Biochemist: The target is an HMA domain-containing protein from Pentapetalae, possibly just one domain of it: MKQKIVMEVSMNSEKCRLKAMKIALVTGVTSVAIEGADRSKVVVIGDGVDSANLAKSLRKKFCCANIETVQSLG

The starting binder is a nanobody: QVKLEESGGGSVQTGGSLRLTCAASGRTSSIKYVGWFRQAPGKEREFVSGILLELDYTGYADSVKGRFTISRDNAKNTVDLQMNSLKPEDTAIYYCAAGTRYGFGRSEEYFDYWGQGTQVTVSS

Backbone model:
């Protein structure tokens, strides 16, 4: 099932944003983007992605990483 | 500014191979990822493959997975697409594209710079 996952992540530098993108590129992910006016959202599009585990992986490197939305894509 | 030039296109029979090269010049240190797209006559341009340069991560469209390989040469500032087991359905103009902003995906909006394209023709 194809999904769009939006996560709010505490990222305060461009190096942090690249690191977050690397962590988010797990099996099943086809797109990752940094979005939002303050550039604090990690947006993932993928198939069969475990969103809870993805957020957990981000939390290993970032103090605050929370799932905002998980949306099934048709 | 970044300039992208594709090379390696041409004609080949079904089952053949071609290697496309994307050469980048200008402010190449700003490039964060490179992608290959293709457009067949009368169809929308579609993502083929991409590589995140700092992360050495590669991605492929399902239609080419296992047949195409994207790779980079840091010394030459080139990104190559090795295309094996070519099919008539692979016939298209192939475009190299580069992104300098935060994001990687299959959508054209992630890519800021585009080459002129190189024709690949696969005959039956």
């Amino acid at each position: 099932m194809k999904q769009k996952i939006v996560m709010e992540v505490s990222m305060n530098s461009e190096k942090c944003r690249l690191k977050a993108m690397k962590i988010a590129l797990v099996t099943g992910v086809t797109s990752v983007a940094i979005e939002g006016a303050d550039r604090s959202k990690v947006v993932v599009i993928g198939d069969g992605v475990d969103s809870a585990n993805l957020a957990k992986s981000l939390r290993k490197k970032f103090c605050c990483a929370n799932i905002e939305t998980v949306q099934s894509l048709g | 500014q970044v300039k992208l030039e594709e090379s390696g296109g041409g004609s080949v029979q079904t089952g053949g191979s071609l290697r496309l090269t994307c050469a980048a010049s200008g402010r190449t240190s700003s490039i964060k990822y490179v992608g290959w797209f293709r457009q067949a006559p009368g169809k929308e341009r579609e993502f083929v493959s991409g590589i995140l340069l700092e992360l050495d991560y590669t991605g492929y469209a399902d239609s080419v997975k296992g047949r195409f390989t994207i790779s980079r040469d840091n010394a030459k500032n080139t990104v190559d697409l090795q295309m094996n087991s070519l099919k008539p359905e692979d016939t298209a103009i192939y475009y190299c594209a580069a992104g300098t902003r935060y994001g990687f995906g299959r959508s054209e909006e992630y890519f800021d710079y585009w080459g002129q394209g190189t024709q690949v023709t696969v005959s039956s």

Where is the site?

Structural biologist: It spans the target's helical residues Glu14, Arg17, Leu18, Met21 and Lys22, the strand from Thr30 to Glu35, and Leu25 and Arg39 in loops. Numbering is sequential along each chain, not an antibody scheme. All structures and outcomes here are computed, so they are plausible but unmeasured.

Biochemist: With the starting nanobody as the reference, how do you rate Tyr57 to Val, in CDR2?

Structural biologist: Harmful, most likely. Neither version settles into a reliable pose, so no contact explains the drop.

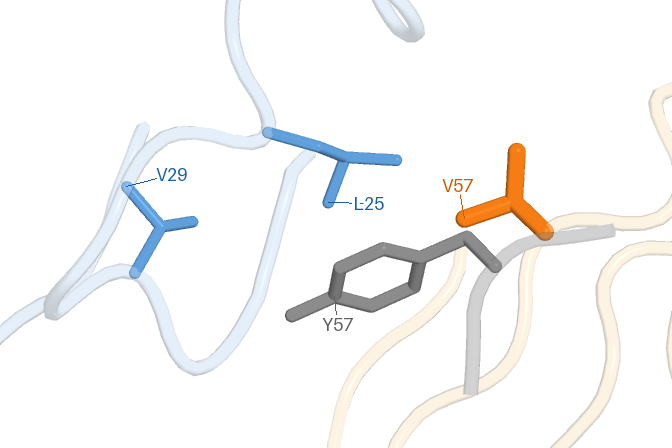
Tyr57 to Val near target Leu25 and Val29, with the old side chain gray, the new one orange and target residues blue. Here and below, any dashes link polar atoms that lie close in one sampled model; only those that persist from model to model count as bonds in the text.

Biochemist: Is Gly103 to Phe, in CDR3, predicted to bind more strongly?

Structural biologist: Yes, far more strongly, and it becomes the reference. A credible pose now appears, with the ring grazing target Met21, Ser31, Val32 and Ala33. Such light contact hardly explains so large a gain; replacing flexible glycine may also help organize the loop.

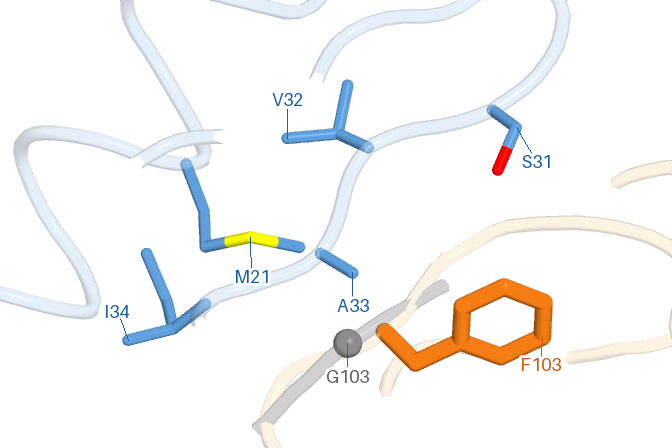
Gly103 to Phe beside target Met21 and Ser31 through Ile34.

Biochemist: Is Ser107 to Pro beneficial, detrimental or neutral?

Structural biologist: Detrimental, by prediction. Neither residue holds a target contact. Binder Gly105 and Arg106 gain hydrogen bonds to target Ser31, and Phe103 settles against Ala33, but binder Phe104 leaves Leu25 and Tyr110 leaves Ala33. Proline probably reshapes CDR3 at their expense.

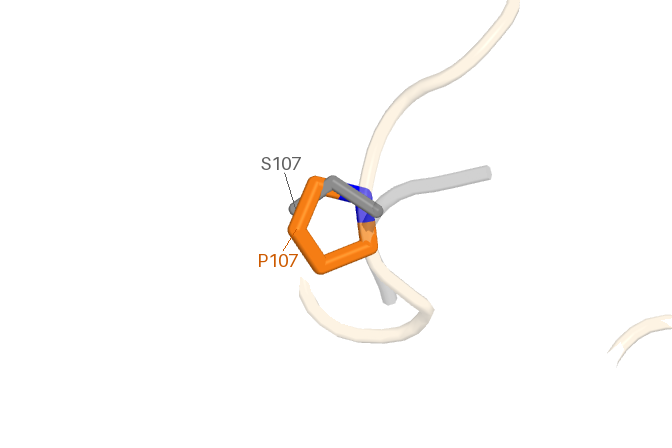
Ser107 to Pro, with no target residue close enough to show.

Biochemist: Does Tyr57 to Arg, with Gly99 to Ala, give the target a stronger partner?

Structural biologist: Yes, a stronger one in the model, and both mutations stay. Arg57 lies against target Leu25, as tyrosine does, and adds a hydrogen bond to its backbone. Position 99 has no stable contact either way, though alanine could stiffen CDR3. Their contributions can't be separated.

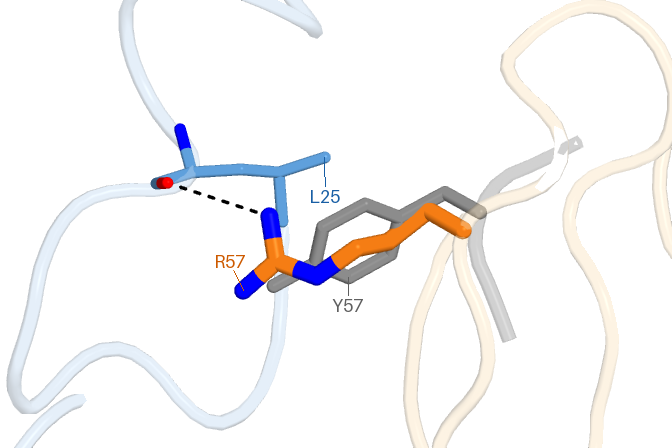
Tyr57 to Arg beside target Leu25.

Biochemist: How would you rate Arg106 to Pro?

Structural biologist: Beneficial, most likely, and it joins the reference. Arginine has no lasting contact, whereas proline brushes target Thr30 and Ser31, and binder Phe103 now rests on Ala33. Proline restricts the backbone, perhaps here to a shape that suits the strand.

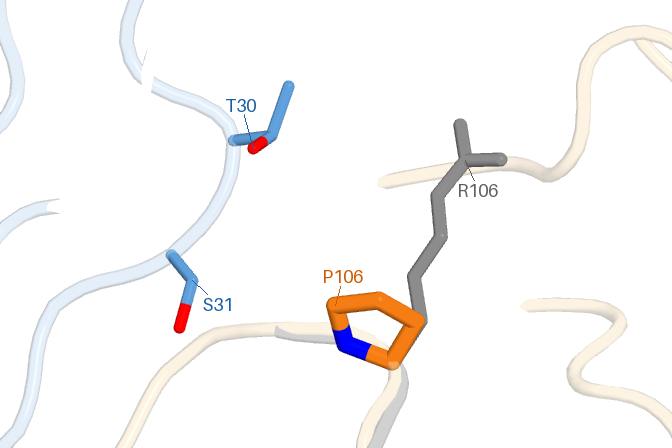
Arg106 to Pro near target Thr30 and Ser31.

Biochemist: Should Phe103 to Glu bind more strongly?

Structural biologist: No, it is predicted to bind far more weakly. Glutamate still reaches target Ala33, but binder Tyr110 loses its hydrogen bond to Glu35, and binder Tyr102 trades side-chain contact with Ile34 for Glu14. A carboxylate seems a poor cover for this largely nonpolar patch.

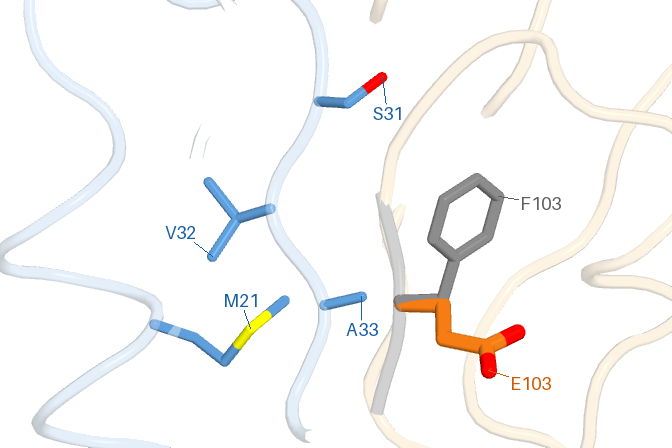
Phe103 to Glu beside target Met21, Ser31, Val32 and Ala33.

Biochemist: Which label fits Tyr110 to Leu with Phe111 to Tyr?

Structural biologist: Strongly detrimental, as modelled. Tyr110 lies against target Ala33 and Glu35 and hydrogen-bonds to the latter; leucine, shorter and without a hydroxyl, does neither. Binder Phe103 also slips off Ala33. Position 111 makes no stable contact either way, so I suspect Tyr110's loss, though it isn't isolated.

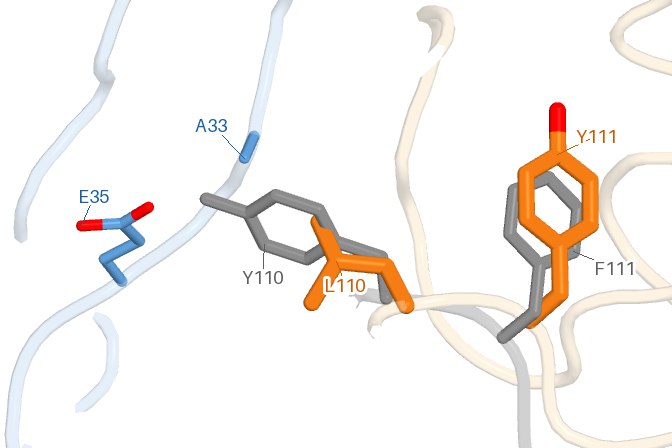
Tyr110 to Leu and Phe111 to Tyr, with target Ala33 and Glu35.

Biochemist: Does Phe103 to His make a stronger partner than the reference?

Structural biologist: No, a far weaker one is predicted. Phenylalanine sits against target Ala33, while histidine only skims it, along with Met21, Ser31 and Val32. A smaller, more polar ring apparently isn't enough.

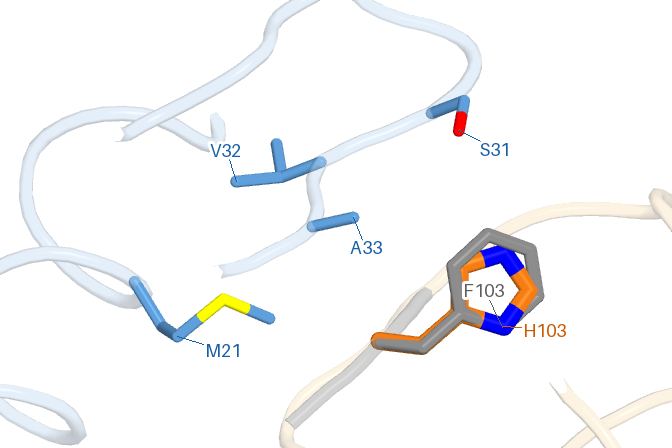
Phe103 to His beside target Met21, Ser31, Val32 and Ala33.

Biochemist: What is your rating for Glu54 to Pro, in CDR2?

Structural biologist: Neutral, most likely, so the reference stays. Both residues contact target Leu18. Binder Leu55 loses its hold on Leu18 while Tyr102 gains contact with Glu14. The charge at 54 seems dispensable.

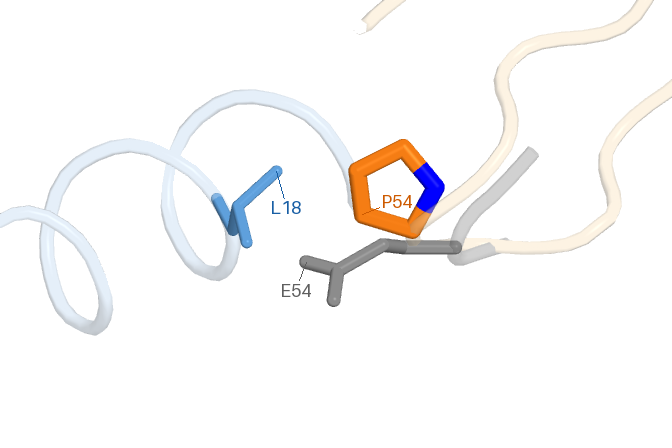
Glu54 to Pro beside target Leu18.

Biochemist: Is Leu55 to Phe with Tyr102 to Trp expected to bind more strongly?

Structural biologist: No, it appears comparable, and neither is kept. Phe55 retains target Leu18 and Lys22 and adds Leu25. Like tyrosine, Trp102 contacts target Arg17, Leu18, Met21 and Ile34, pairs backbone to backbone with Ile34, and hydrogen-bonds to Glu14. The extra bulk brings no evident net benefit.

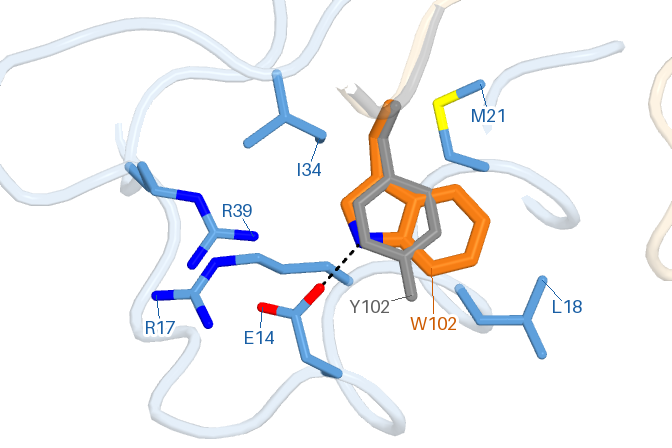
Tyr102 to Trp among target Glu14, Arg17, Leu18, Met21, Ile34 and Arg39.

Biochemist: How would you label Tyr102 to His?

Structural biologist: Neutral, in the prediction, so tyrosine stays. Histidine keeps the same neighbours, a hydrogen bond to target Glu14 and the backbone pairing with Ile34. That pairing needs no particular side chain, which may explain the tolerance.

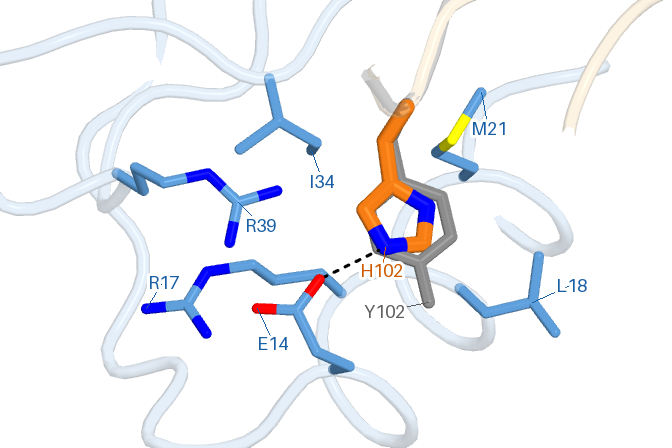
Tyr102 to His among target Glu14, Arg17, Leu18, Met21, Ile34 and Arg39.

Biochemist: Would Tyr102 to Asp with Phe103 to Tyr give a stronger partner?

Structural biologist: Yes, a stronger one by prediction, and this becomes the reference. Asp102 gives up target Glu14, Arg17 and Leu18, keeps Met21 and Ile34 with the backbone pairing, and forms a salt bridge to Arg39. Tyr103 covers Ser31 as well as Ala33. The gain comes despite binder Phe104 losing a backbone hydrogen bond to Ser31, and binder Lys32 approaching the like-charged Arg39.

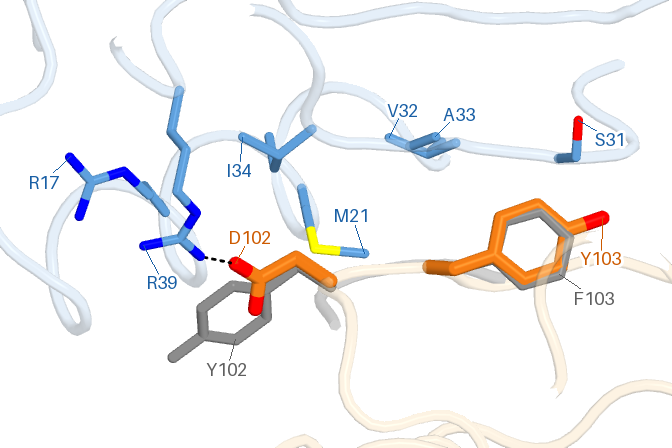
Tyr102 to Asp and Phe103 to Tyr, with target Arg17, Met21, Ser31 through Ile34, and Arg39.

Biochemist: How does Tyr103 to Ser rate?

Structural biologist: Very harmful, most likely. Serine keeps contact with target Ala33 but not Ser31, and binder Tyr110 loses its hydrogen bond to Glu35. A hydroxyl without the ring probably covers too little of the strand.

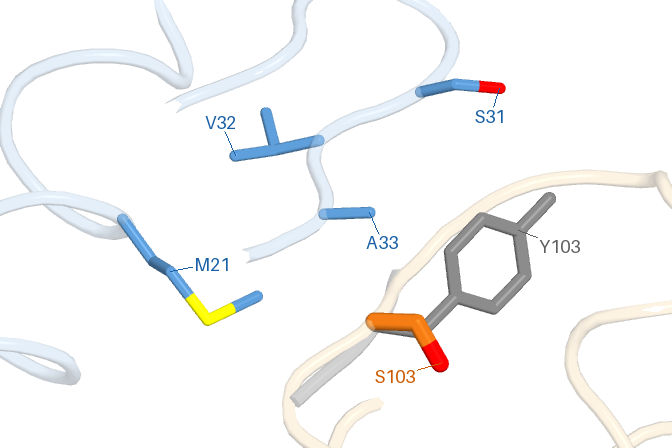
Tyr103 to Ser beside target Met21, Ser31, Val32 and Ala33.

Biochemist: Is Tyr103 back to Phe predicted to bind more strongly?

Structural biologist: No, it looks comparable, and tyrosine stays. The ring keeps target Ala33 and loses Ser31, while binder Phe104 regains its backbone hydrogen bond to Ser31. So the hydroxyl seems optional, and the earlier pair's gain probably comes from Asp102.

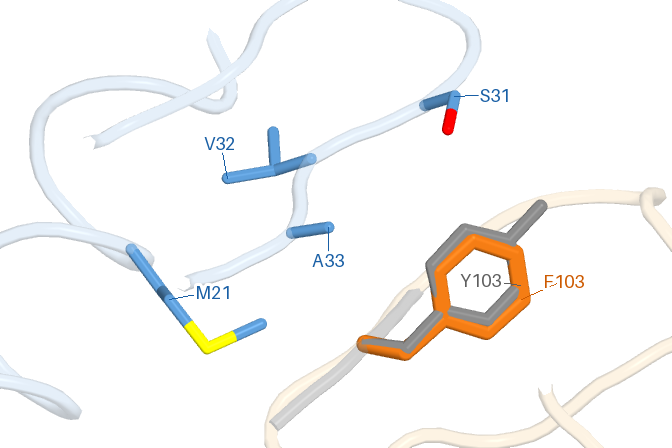
Tyr103 to Phe beside target Met21, Ser31, Val32 and Ala33.

Biochemist: Which label goes on Tyr103 to Glu with Tyr110 to Arg?

Structural biologist: Strongly detrimental, as computed. Both rings that cover target Ala33 are gone, and no dependable pose remains. Glutamate at 103 already fares badly alone, so Arg110's share is unknown.

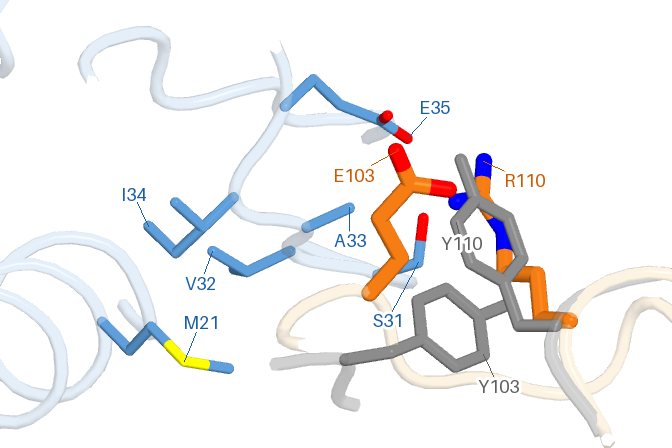
Tyr103 to Glu and Tyr110 to Arg, laid onto the reference pose near target Met21 and Ser31 through Glu35.

Biochemist: Does Tyr103 to Arg give the target a stronger partner?

Structural biologist: No, a far weaker one in the model. Arginine keeps target Ala33, loses Ser31 and forms a salt bridge to Glu35. Binder Tyr110 shifts to Ser31, losing Ala33 and its own bond to Glu35. Even with binder Lys32 now clear of Arg39, the salt bridge apparently can't repay the disrupted aromatic contacts.

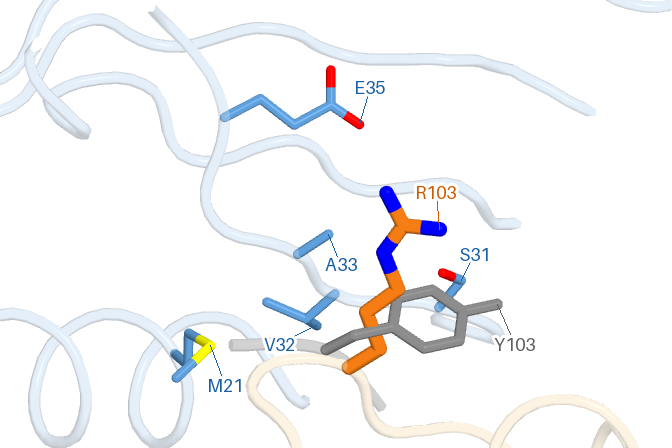
Tyr103 to Arg beside target Met21, Ser31, Val32, Ala33 and Glu35.

Biochemist: And your rating for Pro106 to Thr?

Structural biologist: Harmful, most likely. The light touch on target Thr30 and Ser31 disappears, and binder Tyr103 loses Ser31. This fits the idea that proline positions the loop better than either threonine or arginine.

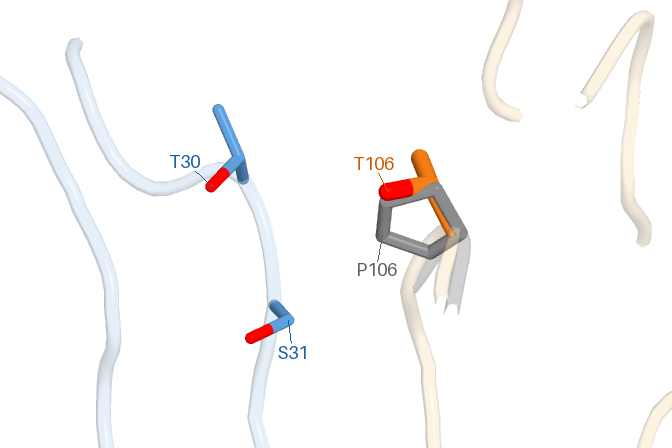
Pro106 to Thr near target Thr30 and Ser31.

Biochemist: Is Arg57 to Gln expected to bind more strongly?

Structural biologist: No, about equally, so arginine stays. In this reference Arg57 simply leans on target Leu25, without the earlier hydrogen bond, and glutamine does likewise. Reach may matter more than charge here.

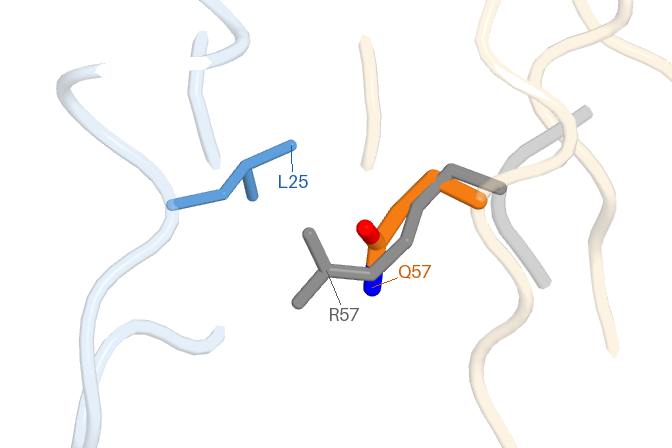
Arg57 to Gln beside target Leu25.

Biochemist: Beneficial, detrimental or neutral for Tyr103 to Asn?

Structural biologist: Strongly detrimental, by prediction. The ring over target Ser31 and Ala33 is lost, and the binder no longer finds a reliable pose. A small polar amide seems unable to replace it.

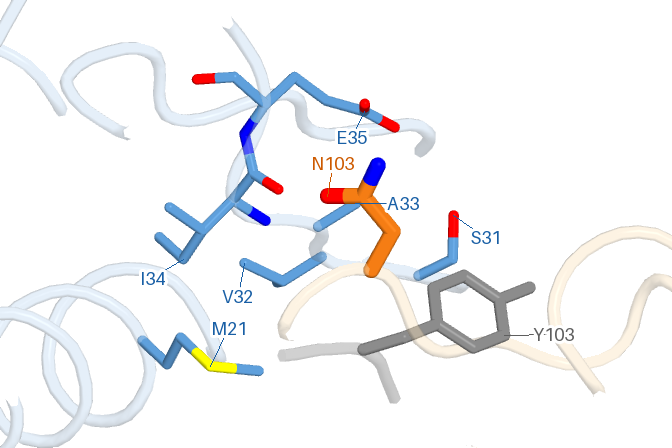
Tyr103 to Asn, laid onto the reference pose near target Met21 and Ser31 through Glu35.

Biochemist: Which design is best overall?

Structural biologist: The one carrying Tyr57 to Arg, Gly99 to Ala, Tyr102 to Asp, Gly103 to Tyr and Arg106 to Pro. It has a confident modelled interface and is predicted to bind far better than the start: QVKLEESGGGSVQTGGSLRLTCAASGRTSSIKYVGWFRQAPGKEREFVSGILLELDRTGYADSVKGRFTISRDNAKNTVDLQMNSLKPEDTAIYYCAAATRDYFGPSEEYFDYWGQGTQVTVSS

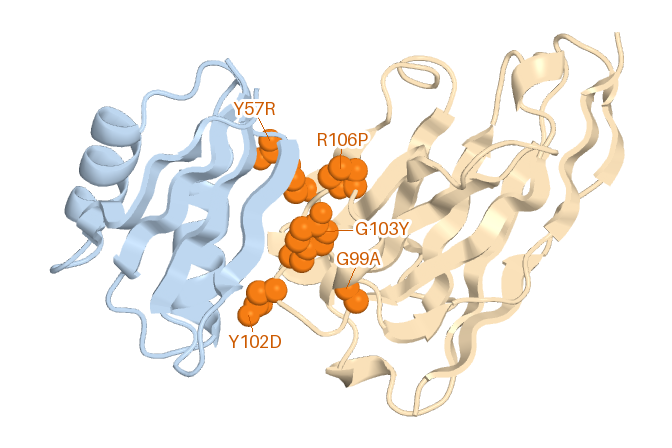
The whole final complex, target pale blue and binder pale orange, with side chains that differ from the start as orange spheres.

Biochemist: So what does this target want from a binder?

Structural biologist: The predictions favor a CDR3 lying along the target's strand, with the backbones of binder residues 102 and 104 hydrogen-bonded to Ile34 and Val32. Position 103 is the most demanding of those tried, wanting Phe or Tyr over Ala33. Position 102 accepts various rings but seems best as aspartate facing Arg39. Proline is favored at 106, and Tyr110 looks worth keeping against Ala33 and Glu35, though it never changes alone.

Binder Phe104 and Arg57 cover target Leu25, while Glu54 and Leu55 meet the helix at Leu18, with Leu55 also reaching Lys22. These CDR2 positions look more forgiving: proline serves at 54 and glutamine at 57.

The predictions argue against glycine, histidine, small polar residues or either charge at 103, proline at 107 and, less certainly, valine at 57. They also disfavor a new salt bridge or hydrogen bond that comes at the cost of the aromatic contacts.